# Shaping a nanobody against a Microviridae nonstructural protein

Our target is a nonstructural protein from unclassified Microviridae, possibly a single domain of it.

Target sequence: MKIFTVHDSKAEAYLPPFYMKTKGEALRAFETTVKDTNSQFNKYPHDYTLVELGNFDENSAAIVTHQAPLILANASEYIH

Starting nanobody, numbered sequentially: QVQLVESGGGLVQAGGSLRLSCAASGFTLRDYVTHWYRQAPGKEREWVAAILRGLGNTHYADSVKGRFTISRDNAKNTVYLQMNSLKPEDTAVYYCNVEDFESPYEDKEYWGQGTQVTVSS

Predicted structure:
Amino acid sequence: MKIFTVHDSKAEAYLPPFYMKTKGEALRAFETTVKDTNSQFNKYPHDYTLVELGNFDENSAAIVTHQAPLILANASEYIH
Amino acid sequence: QVQLVESGGGLVQAGGSLRLSCAASGFTLRDYVTHWYRQAPGKEREWVAAILRGLGNTHYADSVKGRFTISRDNAKNTVYLQMNSLKPEDTAVYYCNVEDFESPYEDKEYWGQGTQVTVSS
Repeated sequence: MKIFTVHDSKAEAYLPPFYMKTKGEALRAFETTVKDTNSQFNKYPHDYTLVELGNFDENSAAIVTHQAPLILANASEYIH
Repeated sequence: QVQLVESGGGLVQAGGSLRLSCAASGFTLRDYVTHWYRQAPGKEREWVAAILRGLGNTHYADSVKGRFTISRDNAKNTVYLQMNSLKPEDTAVYYCNVEDFESPYEDKEYWGQGTQVTVSS
């Protein structure tokens, strides 16, 4: 499993993390939220960046993080 | 065939500048996220910068912010890393990486062979 979150640049903080099998799944879930006109991602899209934090090993329960968050997308890419 | 070729590395004095290039063939860089990584001898590979798809939003590691600039030339299908105010700590092999998110069932990534940057004190 891969571990993802969203960085909020105005709050200077990361949202609670979530797990997906692939980057593609995380990108689709992120896009769906960004296109929801009620979401904060839709209202302030430049502030929100999807990142991958690392991996969760389903066999050992180990969590291994990347050296730095891997940048995948900014919400502004889906608006217009 | 997808291929990434880095160039522009070399030996430079501390405080100097270099511009690295990552030329792509077999796909259009504008449609993917491109990263620069670096690896010094005996150390783990370290993320340096990213340029996002489409509009090309940029992100930097704290250690290079303000000194390095990532950019993309869509006409040449090439990503650049402009490195200014170089320090000996920047000595590494620099790699470009492209993330392919086309399938929700599997991830693919592509790496270049790397280009050596050596900064003398």

Every structure and binding effect we discuss is a computer prediction rather than a measurement.

## 1. Positions 101 and 105

We begin in the nanobody's CDR3, changing phenylalanine 101 to leucine and tyrosine 105 to glutamate. Predicted binding is stronger. The smaller Leu101 keeps the ring's contacts with target Lys23 and Leu27 but gives up Leu72, while either residue at 105 only grazes target Thr22. Nearby, the binder's Glu99, Pro104 and Asp107 gain contacts, so the loop may be settling more closely. We cannot yet divide the credit. This variant becomes the template, the design we mutate next.

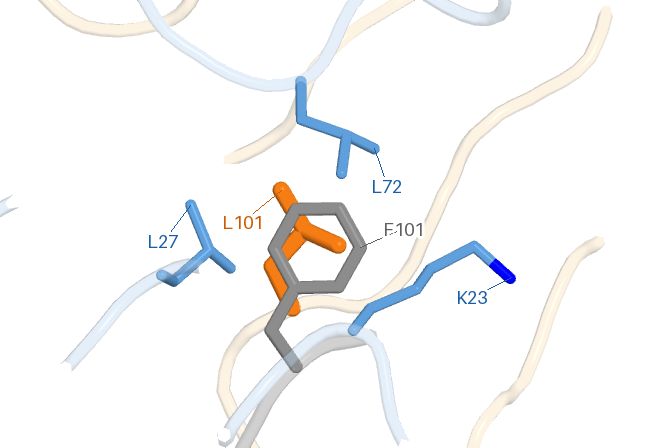
Phenylalanine 101 to leucine near Lys23, Leu27 and Leu72, with the old side chain gray, the new one orange and target residues blue. In every panel, a dashed line is a polar contact in that particular model; the discussion ignores those that don't recur across predictions.

## 2. Position 104

Staying in CDR3, we change proline 104 to isoleucine, and predicted binding strengthens. Isoleucine preserves the backbone hydrogen bond to target Thr22 and the packing against Gly24, though not against Arg28. Releasing proline's rigid ring might help the loop, but the contacts offer no clear explanation. Ile104 joins the template.

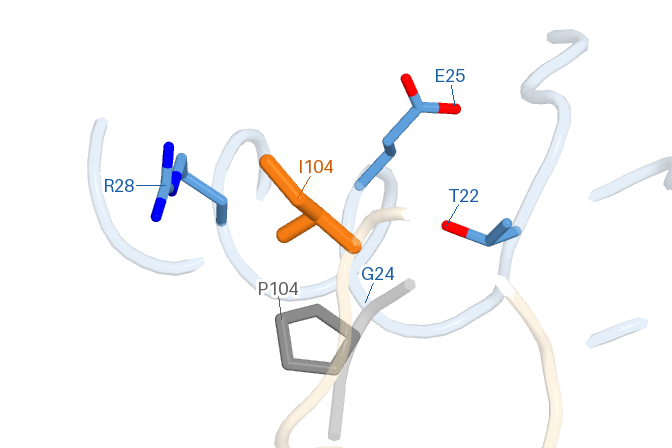
Proline 104 to isoleucine, with target Thr22, Gly24, Glu25 and Arg28.

## 3. Position 54

In CDR2, glycine 54 to tyrosine leaves predicted binding about the same. Neither residue makes lasting contact with the target, although the neighboring Leu55 now touches target Ser76. A large ring seems to offer little without a surface to rest on. We keep glycine.

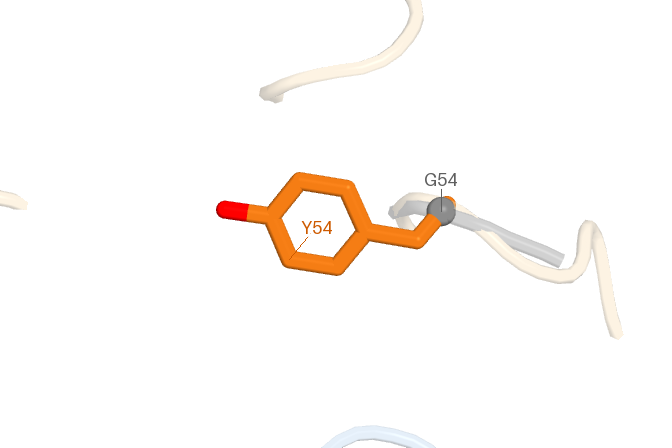
Glycine 54 to tyrosine, with no target residue close enough to draw.

## 4. Position 33

Now take valine 33 to alanine, in CDR1. Predicted binding is far weaker. Valine rests against target Leu72, whereas alanine only brushes it and Ile71. Trimming the side chain probably leaves a gap against this hydrophobic strand, so valine stays.

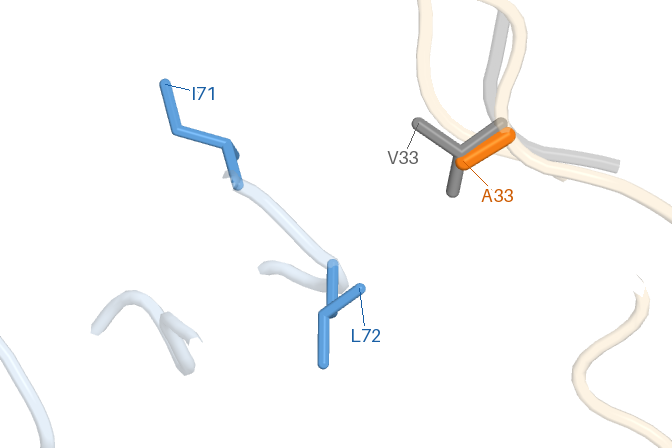
Valine 33 to alanine, with target Ile71 and Leu72.

## 5. Positions 101 and 103

This variant combines leucine 101 to isoleucine with serine 103 to leucine, both in CDR3. The pair weakens predicted binding. Like the template's leucine, which now reaches Leu72, Ile101 contacts target Lys23, Leu27 and Leu72. Ser103 only skims the target, and both new residues make backbone hydrogen bonds with target Gly24. These contacts don't explain the loss, and we cannot single out either mutation. We adopt neither.

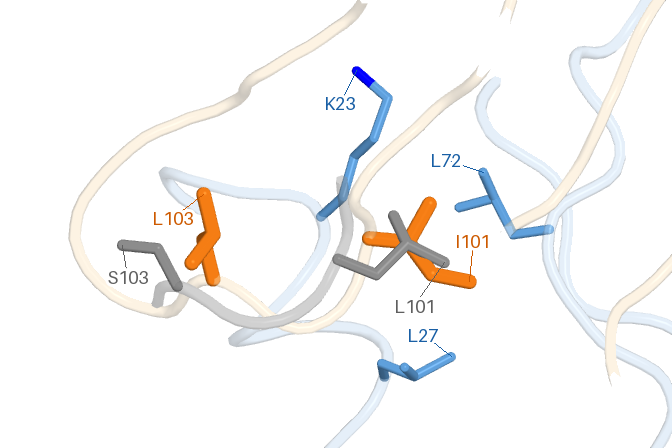
Leucine 101 to isoleucine and serine 103 to leucine, with target Lys23, Leu27 and Leu72.

## 6. Position 107

Further along CDR3, aspartate 107 to tyrosine makes predicted binding much weaker. Aspartate packs against target Lys2, Thr22 and Lys23, forms salt bridges with both lysines and hydrogen-bonds to the Lys23 backbone, despite the like charge of target Glu52 nearby. With tyrosine, no reliable binding arrangement emerges. Lost charge, added bulk or both could be responsible. Aspartate remains.

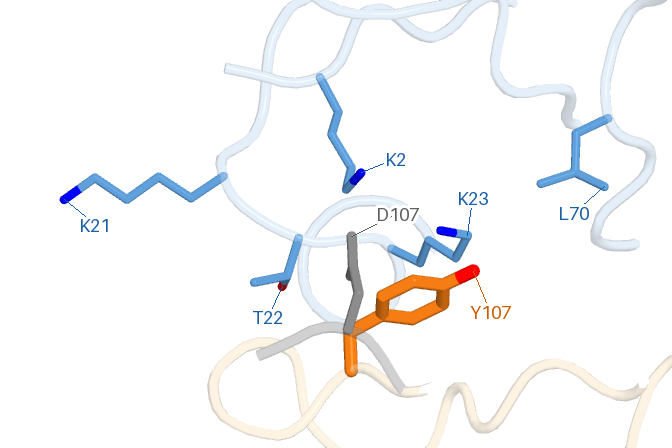
Aspartate 107 to tyrosine, overlaid on the template's pose, with target Lys2, Lys21, Thr22, Lys23 and Leu70.

## 7. Position 53

What about arginine 53 to lysine, in CDR2? Predicted binding is far weaker. Lysine keeps the hydrogen bond to target Tyr78 but loses the salt bridge to Glu77, and the binder's framework Trp47 lets go of target Gln67 and Ala68. Positive charge alone seems insufficient. Arginine's longer reach and broad guanidinium group may let it engage both partners, so we retain it.

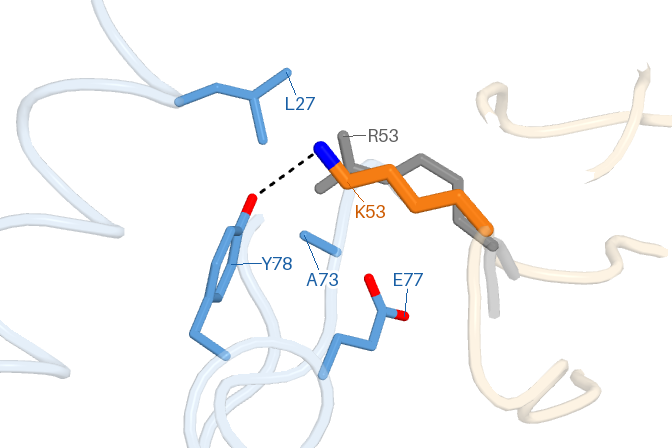
Arginine 53 to lysine, with target Leu27, Ala73, Glu77 and Tyr78.

## 8. Position 52

Next door, leucine 52 to tyrosine sharply weakens predicted binding. Leucine nestles among target Ile71, Ala73, Asn74 and Glu77, while the tyrosine variant cannot be placed with confidence. Plausibly this spot suits a compact, nonpolar side chain. The template is unchanged.

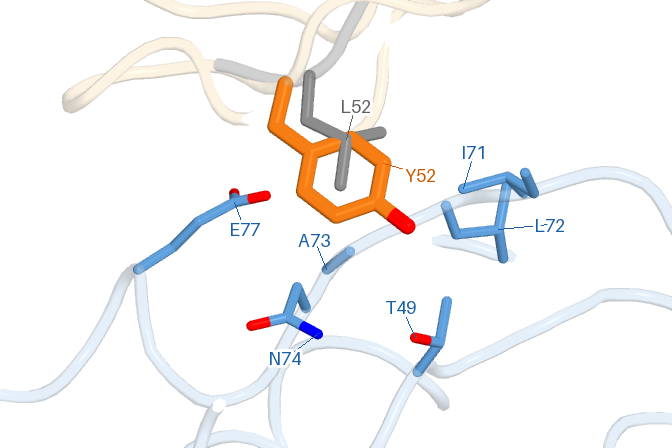
Leucine 52 to tyrosine, with target Thr49, Ile71, Leu72, Ala73, Asn74 and Glu77.

## 9. Position 99

Back in CDR3, glutamate 99 to glycine gives weaker predicted binding. Glutamate lies against target Lys23 and forms a salt bridge with it, and glycine does neither. The binder's Asp107 also loses its packing on Lys23, and Leu52 its contact with target Ile71. A side chain here may help support the surrounding interface. We set glycine aside.

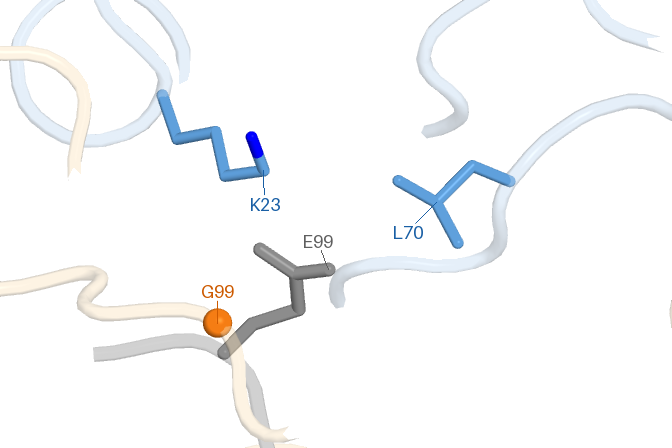
Glutamate 99 to glycine, with target Lys23 and Leu70.

## 10. Position 53

We return to CDR2 with arginine 53 to tryptophan, and predicted binding falls steeply. The model finds no dependable pose. Tryptophan is large but uncharged, so it cannot reproduce the salt bridge to target Glu77. Together with the lysine variant, this suggests that both charge and shape matter. Arginine stays.

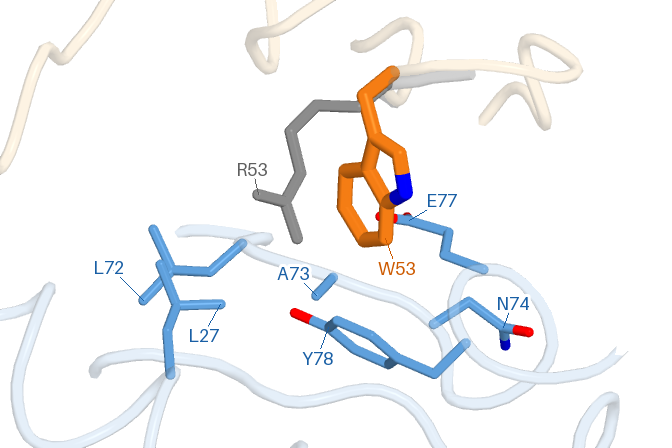
Arginine 53 to tryptophan, overlaid on the template's pose, with target Leu27, Leu72, Ala73, Asn74, Glu77 and Tyr78.

## 11. Position 107

With aspartate 107 to threonine, predicted binding is far weaker. Again the complex has no trustworthy arrangement. Threonine is small and polar, so bulk alone is unlikely to explain both variants here. What they share is the loss of a negative charge facing target Lys2 and Lys23. We keep aspartate.

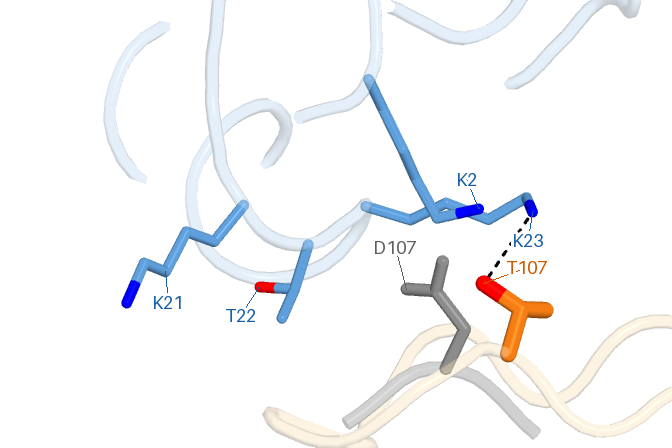
Aspartate 107 to threonine, with target Lys2, Lys21, Thr22 and Lys23.

## 12. Position 99

Changing glutamate 99 to tyrosine makes little difference to predicted binding. The salt bridge to target Lys23 disappears, but the ring still lies against that lysine and also reaches Leu70. New packing apparently offsets the lost charge pair. With no clear gain, the template stands.

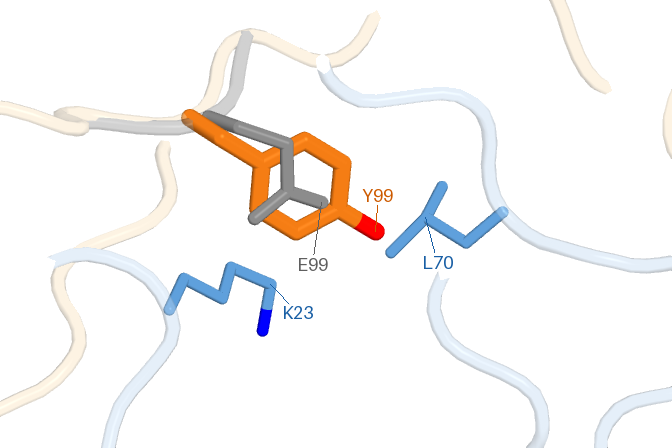
Glutamate 99 to tyrosine, with target Lys23 and Leu70.

## 13. Position 99

At the same site, glutamate 99 to leucine yields stronger predicted binding. Leucine also trades the salt bridge for packing against target Lys23 and Leu70. Remember that much of a lysine side chain is hydrocarbon, a reasonable partner for leucine. Tyrosine touches the same residues, so leucine's advantage may lie in its smaller, wholly nonpolar shape. We carry Leu99 forward.

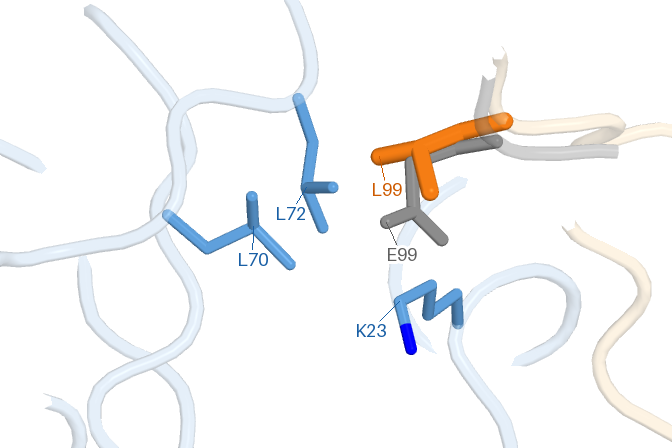
Glutamate 99 to leucine, with target Lys23, Leu70 and Leu72.

## 14. Position 101

Next comes leucine 101 to arginine, for which predicted binding is much weaker. Arginine still touches target Leu27 but abandons Lys23 and Leu72, forming a salt bridge with Glu77 and a hydrogen bond with Tyr78. Those are the partners of the binder's Arg53, which loses its bond to Tyr78. The binder's Asn57 also loses its bond to target Ser76. The new charge seems to compete with existing interactions while sacrificing packing, so leucine remains.

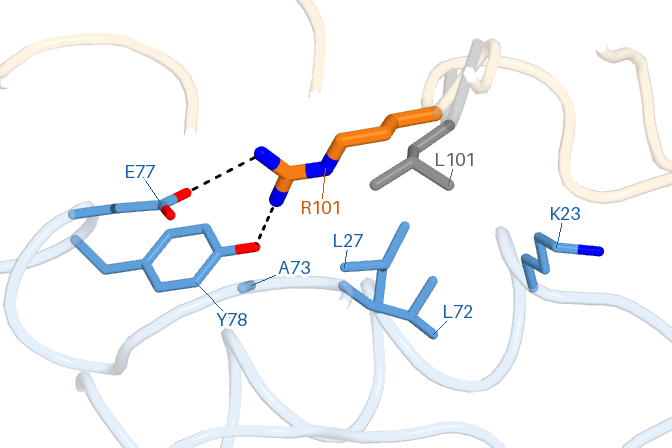
Leucine 101 to arginine, with target Lys23, Leu27, Leu72, Ala73, Glu77 and Tyr78.

## 15. Position 52

In CDR2, leucine 52 to glutamine greatly weakens predicted binding. Leucine sits against target Ile71, Ala73 and Asn74, whereas the glutamine variant's placement is uncertain. Glutamine is close to leucine in size but polar, so this site probably needs nonpolar character as well as fit. We retain leucine.

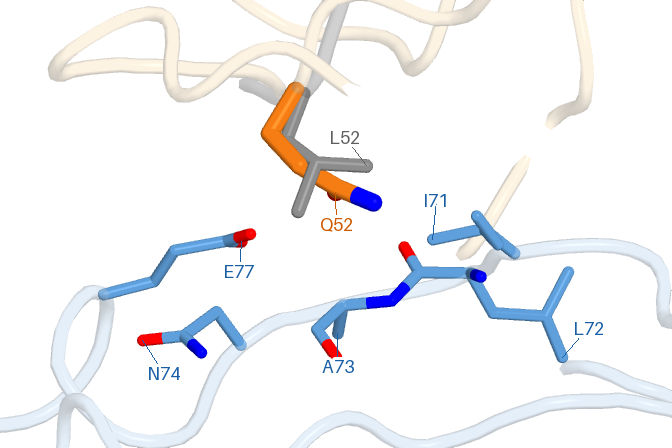
Leucine 52 to glutamine, overlaid on the template's pose, with target Ile71, Leu72, Ala73, Asn74 and Glu77.

## 16. Position 59

Also in CDR2, we change histidine 59 to tyrosine. Predicted binding comes out stronger. Tyrosine keeps histidine's contact with target Ile71 and extends to Thr49, although the binder's Leu52 slips away from Ile71. The longer aromatic side chain likely covers these target strands more fully. Tyr59 enters the template.

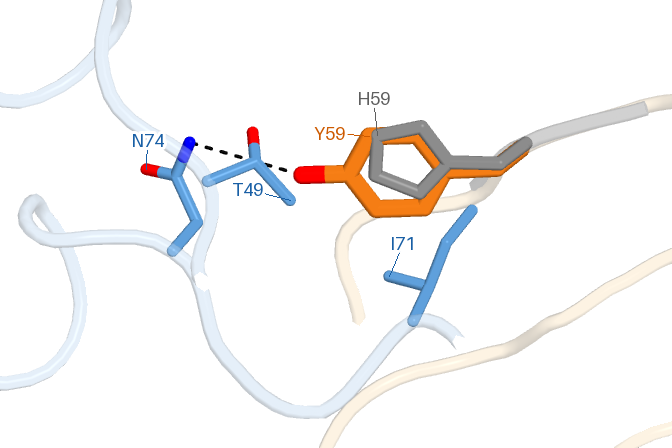
Histidine 59 to tyrosine, with target Thr49, Ile71 and Asn74.

## 17. Position 105

Glutamate 105 to tyrosine restores the original CDR3 residue, and predicted binding holds roughly steady. Either side chain only grazes target Thr22. This suggests that Leu101 drove the gain in our first variant, although the surrounding sequence has since changed. We keep glutamate.

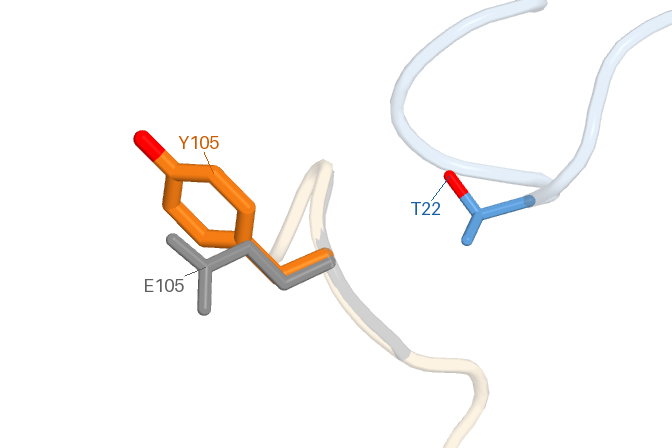
Glutamate 105 to tyrosine, with target Thr22.

## What this target wants

Our best design is variant 16, carrying Tyr59, Leu99, Leu101, Ile104 and Glu105. Its interface is confidently modelled, and its predicted binding is far stronger than the starting nanobody's.

Final nanobody: QVQLVESGGGLVQAGGSLRLSCAASGFTLRDYVTHWYRQAPGKEREWVAAILRGLGNTYYADSVKGRFTISRDNAKNTVYLQMNSLKPEDTAVYYCNVLDLESIEEDKEYWGQGTQVTVSS

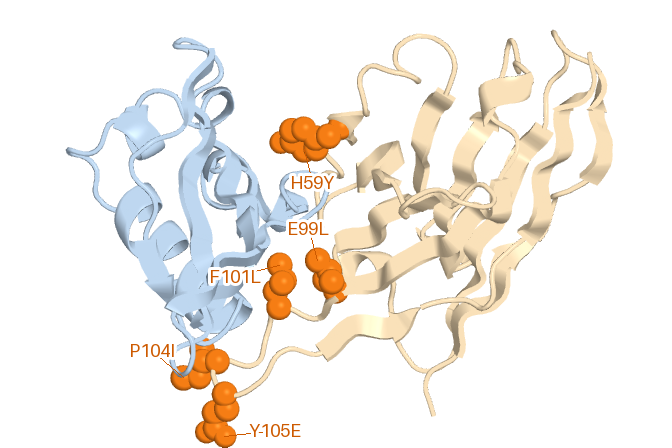
The final complex, with the target pale blue, the nanobody pale orange and side chains that differ from the start as orange spheres.

The predictions favor close packing along the target strand from Leu70 to Asn74 and against the helix bearing Lys23 and Leu27. On the binder, that means valine at 33, compact nonpolar leucines at 52, 99 and 101, and tyrosine at 59. Isoleucine is preferred to proline at 104, beside target Thr22 and Gly24. The binder's His35 and Trp47 also contact target Ile71, though we never varied them.

The predictions also favor specific charges: the binder's Asp107 facing target Lys2 and Lys23, and its Arg53 engaging target Glu77 and Tyr78. Yet a salt bridge can be dispensable, as leucine shows at 99.

They argue against neutralizing 107, replacing Arg53 even with lysine, stripping back 33 or 99, putting bulky or polar residues at 52, or placing arginine at 101. Binder positions 54 and 105, with little or no target contact, appear indifferent to the changes we tried.